Client: The target is TnpB, an IS66 family insertion sequence accessory protein from Cytophagales, or possibly one domain of it: MFGLSQRQQFFLFSQAVDMRKGFDGLSGIVQQQMGRDVCSGDVYIFLGKRLDRMKLLVWESSGFVLYYKRLEAGTFKLPKVQDHSISLTYSELSLLLEGLEVEVKYRRKRYSKTFEKV

The starting binder is a nanobody, numbered sequentially along its chain: EVQLVESGGGLVQAGGSLRLSCAASGSTSIALFMRWYRQAPGKQRELVASILRNGNAIYVDSVKGRFTISRDNAENTLYLQMNSLKPEDTAVYYCWDLRNDGGLREYWGQGTQVTVSS

Where does it sit?

Consultant: On a patch of target comprising the loop from Lys77 to Gln82, the strand from Ile86 to Leu88, and the helix carrying Ser91, Glu92 and Leu95. The binder's CDR1 and CDR2 face the helix, while CDR3 follows the loop. All structures and effects here are a model's predictions, plausible but untested.

Client: What happens with Arg35→Tyr and Arg105→Gln?

Consultant: They are expected to hurt badly. In the parent, CDR1's Arg35 forms a salt bridge with target Glu92 and a hydrogen bond to the target's Ser87 backbone, while CDR3's Arg105 rests against target Lys80. The mutant cannot be placed reliably. Losing the salt bridge may outweigh any relief from repulsion near Lys80.

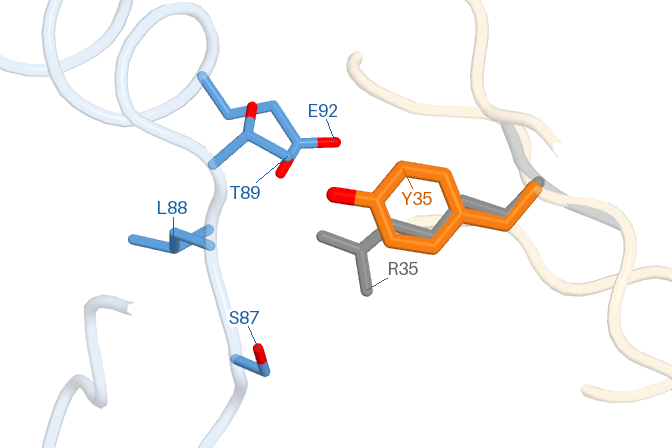
Arg35→Tyr overlaid on the parent's pose near target Ser87 and Glu92, with the old side chain gray, the new one orange and target residues blue. These views use one predicted model apiece and draw its polar contacts as dashes; the description keeps to bonds found in a majority of the models.

Client: And Leu52→Thr with Gly103→Ser?

Consultant: This pair is expected to help, and becomes the parent. In CDR2, threonine keeps leucine's packing against target Ser91 and Glu92, and may suit those polar neighbors better. Ser103 in CDR3 grazes target Lys80, where glycine had no steady contact. The pose also shifts, so credit is hard to assign.

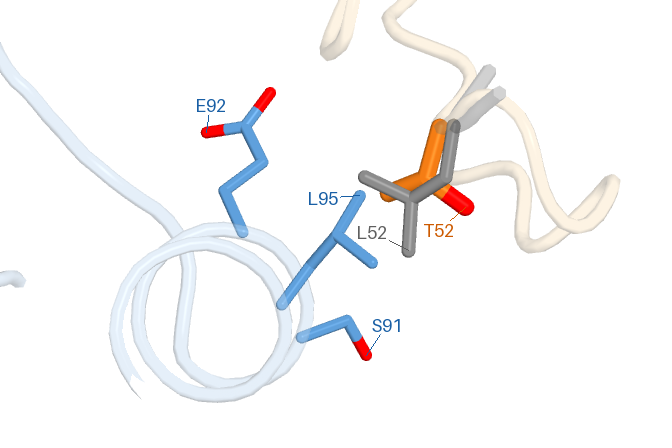
Leu52→Thr beside target Ser91, Glu92 and Leu95.

Client: How about Thr52→Ser and Glu106→Gly?

Consultant: They are expected to hurt severely, leaving no dependable pose. Serine removes a methyl group beside the target helix. CDR3's Glu106 pairs backbone to backbone with target Lys80, packs against Val81 and hydrogen-bonds to the Gln82 backbone. Glycine gives up the side chain and may loosen that pairing.

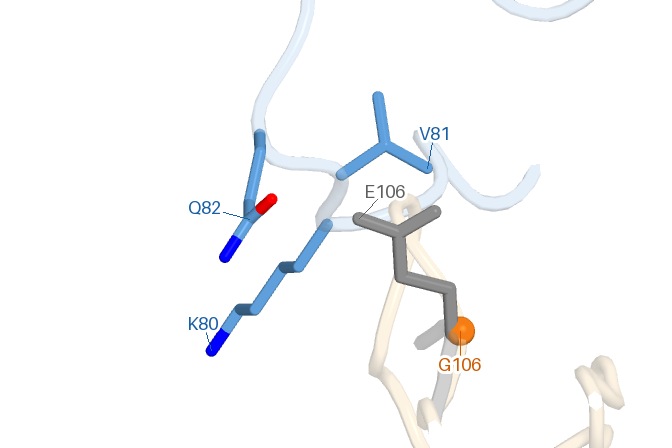
Glu106→Gly overlaid on the parent's pose, with target Lys80, Val81 and Gln82.

Client: What about Thr52→Lys and Ser103→Lys?

Consultant: The two lysines are expected to hurt greatly, and the placement becomes uncertain. Although target Glu92 offers an opposite charge, lysine may be too long for Thr52's spot. Lys103 could also repel target Lys80.

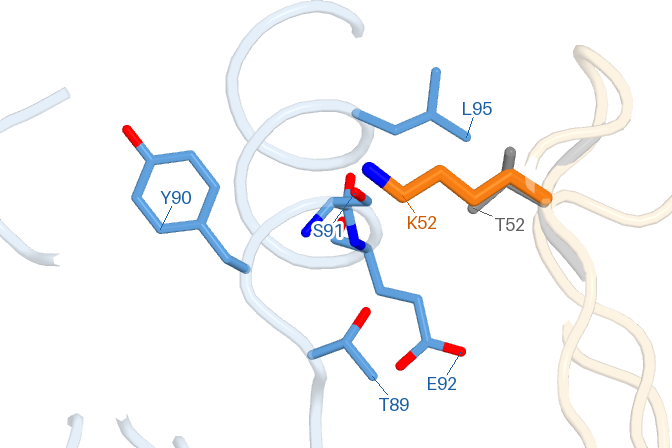
Thr52→Lys overlaid on the parent's pose, with target Ser91, Glu92 and Leu95.

Client: And Arg35→Gln alone?

Consultant: That single substitution is expected to hurt badly, with no reliable pose remaining. Glutamine can donate hydrogen bonds, but it is shorter and neutral. I infer that linking target Glu92 and the Ser87 backbone takes arginine's charge and reach.

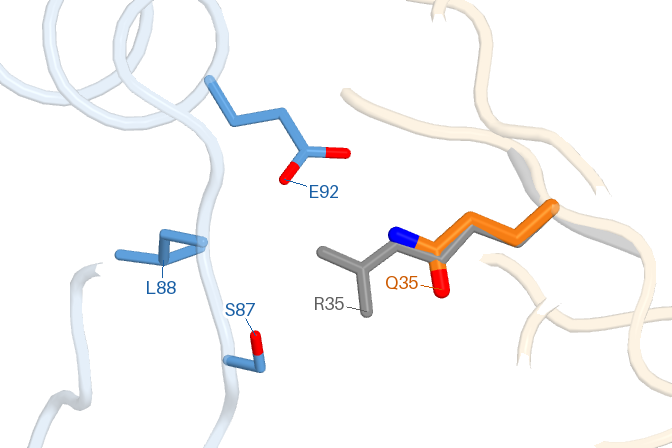
Arg35→Gln overlaid on the parent's pose, with target Ser87, Leu88 and Glu92.

Client: What do Asn100→Leu and Ser103→Gly do?

Consultant: They are expected to hurt considerably. In the parent, these CDR3 residues touch target Lys77 and, lightly, Lys80. The mutant removes both polar side chains beside those lysines and has no convincing placement. Either loss could matter.

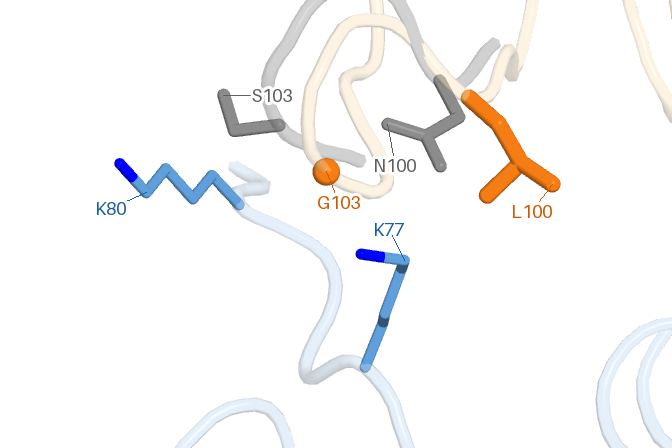
Ser103→Gly and Asn100→Leu overlaid on the parent's pose, with target Lys77 and Lys80.

Client: Suppose we combine Leu32→Val, Asn54→Tyr and Glu106→Phe.

Consultant: That is expected to hurt a great deal, and no firm pose emerges. The binder's Leu32 and Asn54 only brush the target helix around Leu95. Glu106 is more engaged, and phenylalanine cannot supply its side-chain hydrogen bond to target Gln82, making it a suspect, though not an isolated one.

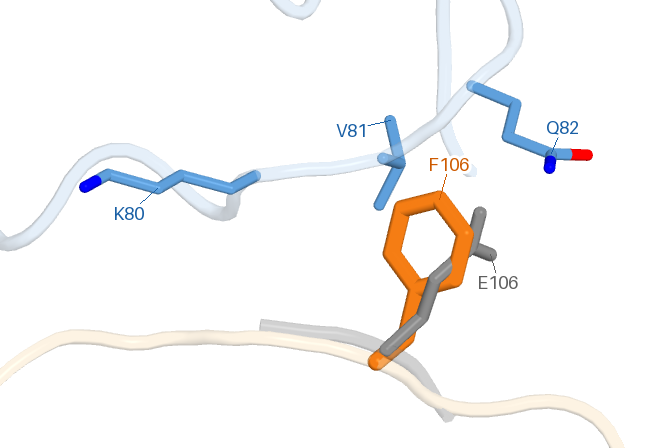
Glu106→Phe overlaid on the parent's pose, with target Lys80, Val81 and Gln82.

Client: And Thr52→Tyr, Ile58→Tyr and Asn100→Ser?

Consultant: Together they are expected to hurt heavily. The parent's residues lie against target Ser91 and Glu92, Thr89, and Lys77, respectively, but the mutant has no trustworthy pose. A ring at position 52 might crowd the helix.

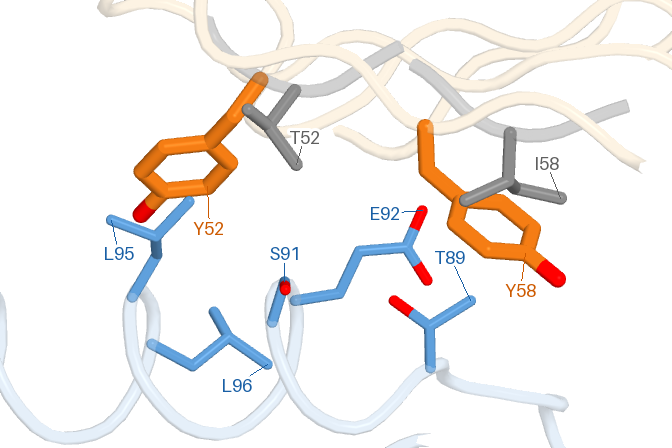
Thr52→Tyr and Ile58→Tyr near target Thr89, Ser91 and Glu92.

Client: What about Ser103→Gly with Arg105→Val?

Consultant: This mutant is expected to hurt markedly. Val105 still packs against target Lys80, and Gly103 skims target Lys77 and Leu78 instead of Lys80. However, the binder's Glu106 loses its backbone hydrogen bond with Lys80, suggesting that these positions help align CDR3.

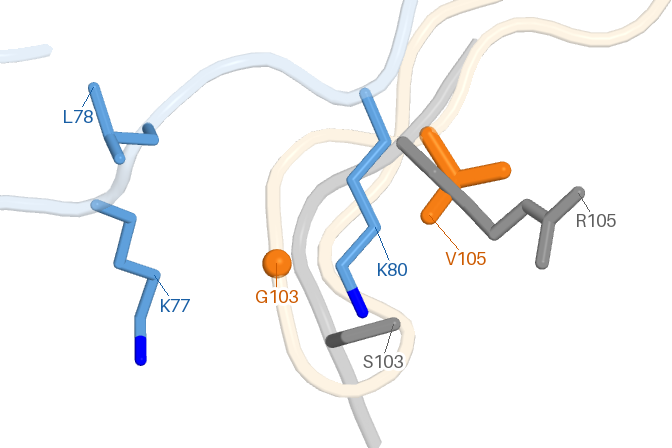
Arg105→Val and Ser103→Gly beside target Lys77, Leu78 and Lys80.

Client: How do Arg35→Lys, Leu98→Tyr and Leu104→Ile fare?

Consultant: They are expected to hurt sharply, leaving the pose unresolved. Lysine keeps the charge for target Glu92 but lacks arginine's forked hydrogen-bonding group. In CDR3, tyrosine adds bulk against target Ile86, and isoleucine branches close to a backbone that pairs with target Lys80. Any of these could be responsible.

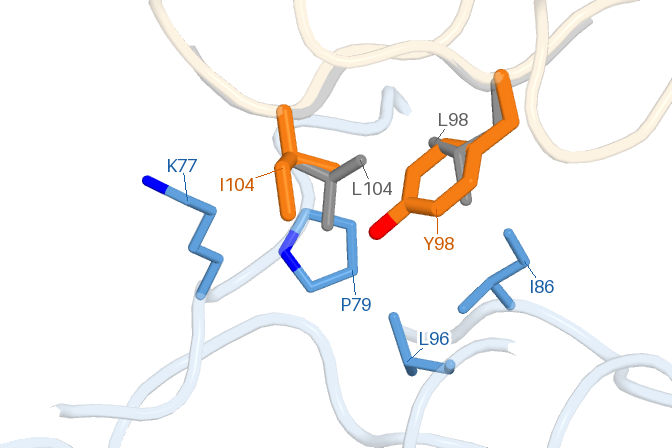
Leu104→Ile and Leu98→Tyr overlaid on the parent's pose, with target Lys77, Pro79 and Ile86.

Client: And Phe33→Ile?

Consultant: It is expected to help, and is carried forward. CDR1's phenylalanine lies against target Leu88, Glu92, Leu95 and Leu96, whereas isoleucine here keeps only Glu92. The contacts don't explain the gain, though a smaller side chain might let its neighbors settle better.

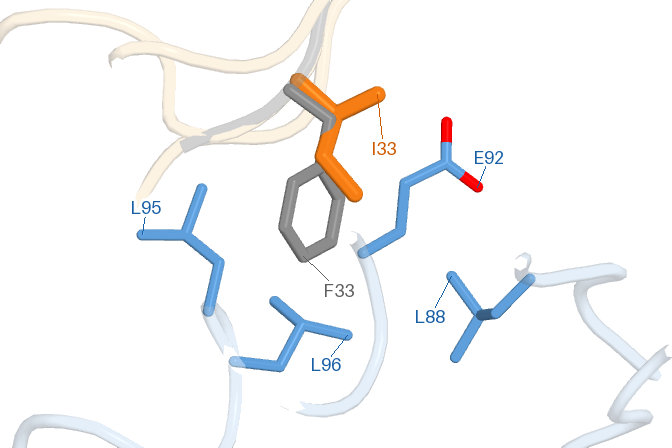
Phe33→Ile among target Leu88, Glu92, Leu95 and Leu96.

Client: What comes of Ile58→Tyr, Asn100→Ser and Leu104→Tyr?

Consultant: The trio is expected to help, giving a new parent. Tyr104 retains leucine's contacts, reaches target Leu12 and Leu96, and adds a backbone hydrogen bond with target Leu78. Tyr58 still meets target Thr89, and Ser100 preserves a hydrogen bond to target Lys77, though Arg105 stops packing against target Lys80. The ring's hydrophobic reach at 104 plausibly contributes. Since Tyr58 and Ser100 are tolerated here, Tyr52 looks the likelier problem in the earlier mutant that shared them.

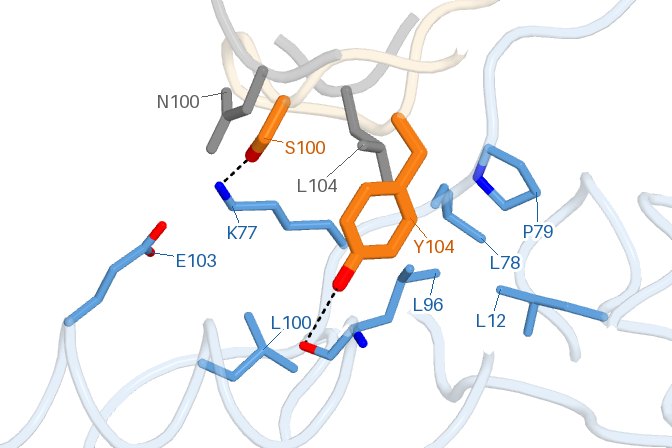
Leu104→Tyr and Asn100→Ser near target Leu12, Lys77, Leu78 and Leu96.

Client: And Arg35→Tyr, Gly102→Leu and Arg105→Ile?

Consultant: They are expected to hurt severely, with no credible placement. Leucine adds bulk where glycine just touches target Lys77, and isoleucine removes a like charge near target Lys80. Losing Arg35's salt bridge to target Glu92 may be explanation enough.

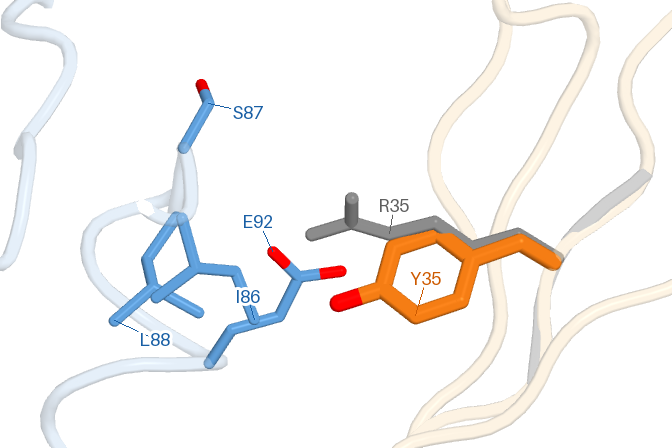
Arg35→Tyr overlaid on the parent's pose, with target Ile86, Ser87 and Glu92.

Client: What about Arg35→Phe with Leu98→Phe?

Consultant: Both together are expected to hurt badly, and the pose is uncertain. Phenylalanine at 35 offers nothing polar to target Glu92 or the Ser87 backbone. That obscures whether a ring at 98 could fit against target Ile86.

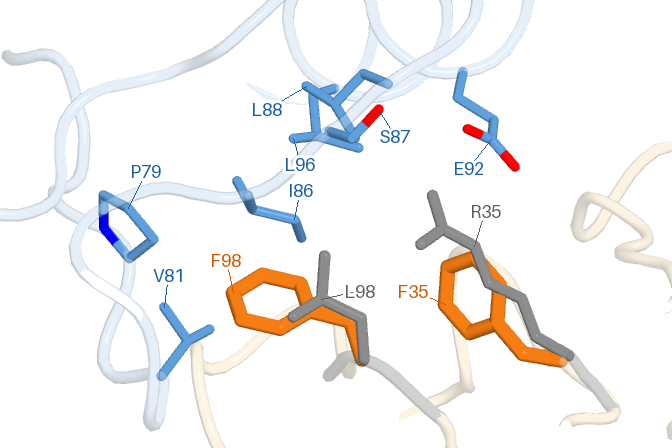
Arg35→Phe and Leu98→Phe overlaid on the parent's pose, with target Ile86, Ser87 and Glu92.

Client: And Ser103→Thr, Tyr104→His and Glu106→Tyr?

Consultant: This combination is expected to hurt substantially. His104 loses target Leu12, Pro79 and Leu96, along with the Leu78 backbone bond. Tyr106 reaches target Pro79 and Ile86 and still bonds to Gln82, but no longer pairs with Lys80, which Thr103 only grazes. The binder's Leu98 trades target Ile86 for Pro79, Leu32 leaves target Leu96, and Ser100 loses its bond to target Lys77. The new contacts apparently cannot repay such widespread losses.

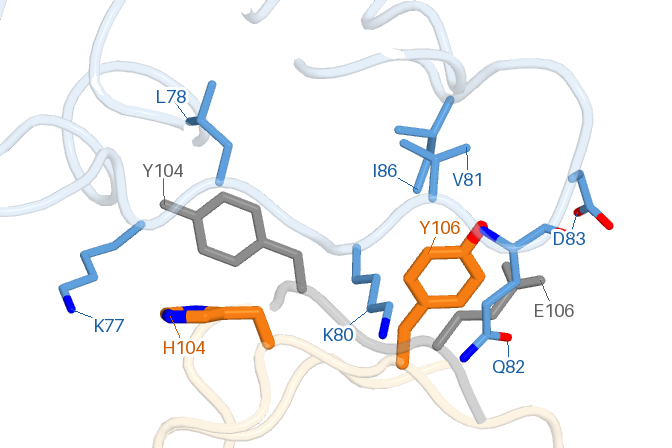
Tyr104→His and Glu106→Tyr near target Lys77, Leu78, Lys80, Gln82 and Ile86.

Client: What does Ser100→Leu do by itself?

Consultant: It is expected to hurt. Leucine packs against target Lys77 but cannot replace serine's hydrogen bond, and the binder's Tyr104 loses touch with target Leu12. A small polar side chain seems to suit this spot better.

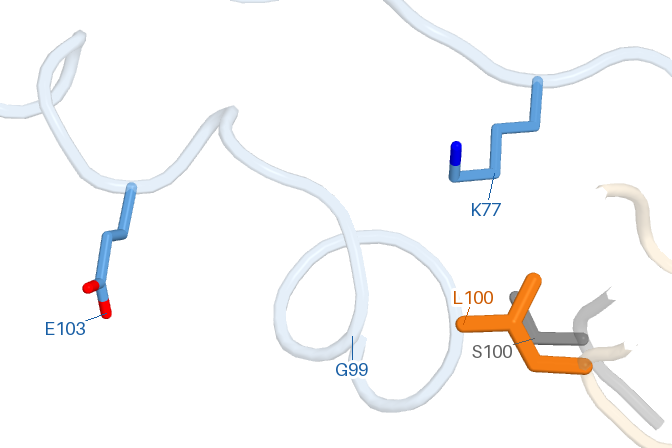
Ser100→Leu near target Lys77, Gly99 and Glu103.

Client: And Arg53→Ser, Ala57→Thr and Tyr104→Trp?

Consultant: These are expected to help, and are kept. Trp104 holds both backbone bonds and its packing against target Leu12, Lys77 and Leu96, exchanging Pro79 for target Leu100. Arg105 again rests on target Lys80. In CDR2, position 53 only brushes target Leu95 before and after, and 57 has no steady contact. The larger ring may fill the leucine patch better, though its effect is not isolated.

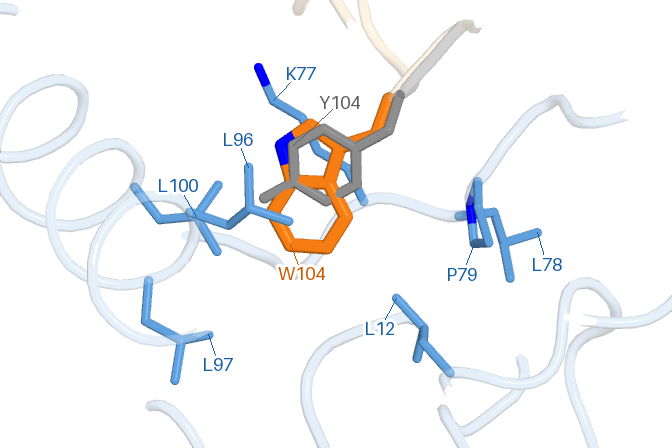
Tyr104→Trp among target Leu12, Lys77, Leu96 and Leu100.

Client: Which design is best overall?

Consultant: That last mutant, which is predicted to be far better than the start and has a confidently modelled interface: EVQLVESGGGLVQAGGSLRLSCAASGSTSIALIMRWYRQAPGKQRELVASITSNGNTYYVDSVKGRFTISRDNAENTLYLQMNSLKPEDTAVYYCWDLRSDGSWREYWGQGTQVTVSS

It carries Phe33→Ile, Leu52→Thr, Arg53→Ser, Ala57→Thr, Ile58→Tyr, Asn100→Ser, Gly103→Ser and Leu104→Trp.

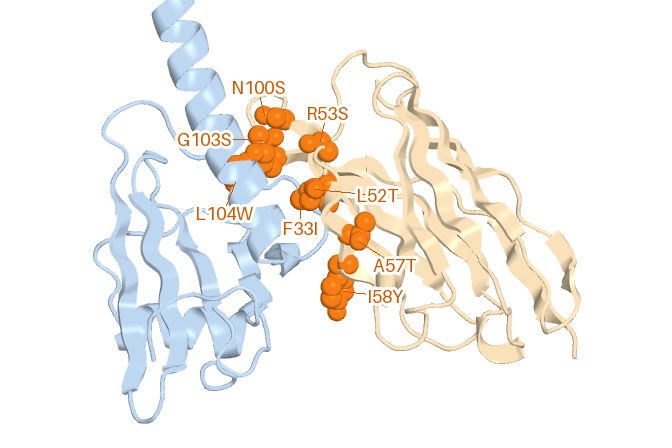
The final complex, with the target pale blue, the binder pale orange and side chains that differ from the start as orange spheres.

Client: So what does this target want from a binder?

Consultant: The predictions favor arginine at 35, linking target Glu92 and the Ser87 backbone, with the binder's Ser50 also bonding to Glu92. Against the helix, they favor compact side chains, isoleucine at 33 and threonine at 52. The binder's Trp96 and Leu98 supply hydrophobic cover for target Ile86.

Along CDR3, they favor a large aromatic at 104 for the target's leucine patch, serine at 100 for target Lys77, and Glu106 beside target Val81 and Gln82, with backbone pairing to Leu78 and Lys80 intact.

They argue against replacing Arg35, putting leucine at 100, or disturbing that backbone pairing. Bulky residues at 52, changes at 106 and a return to glycine at 103 also look unfavorable, though those appear only alongside other substitutions.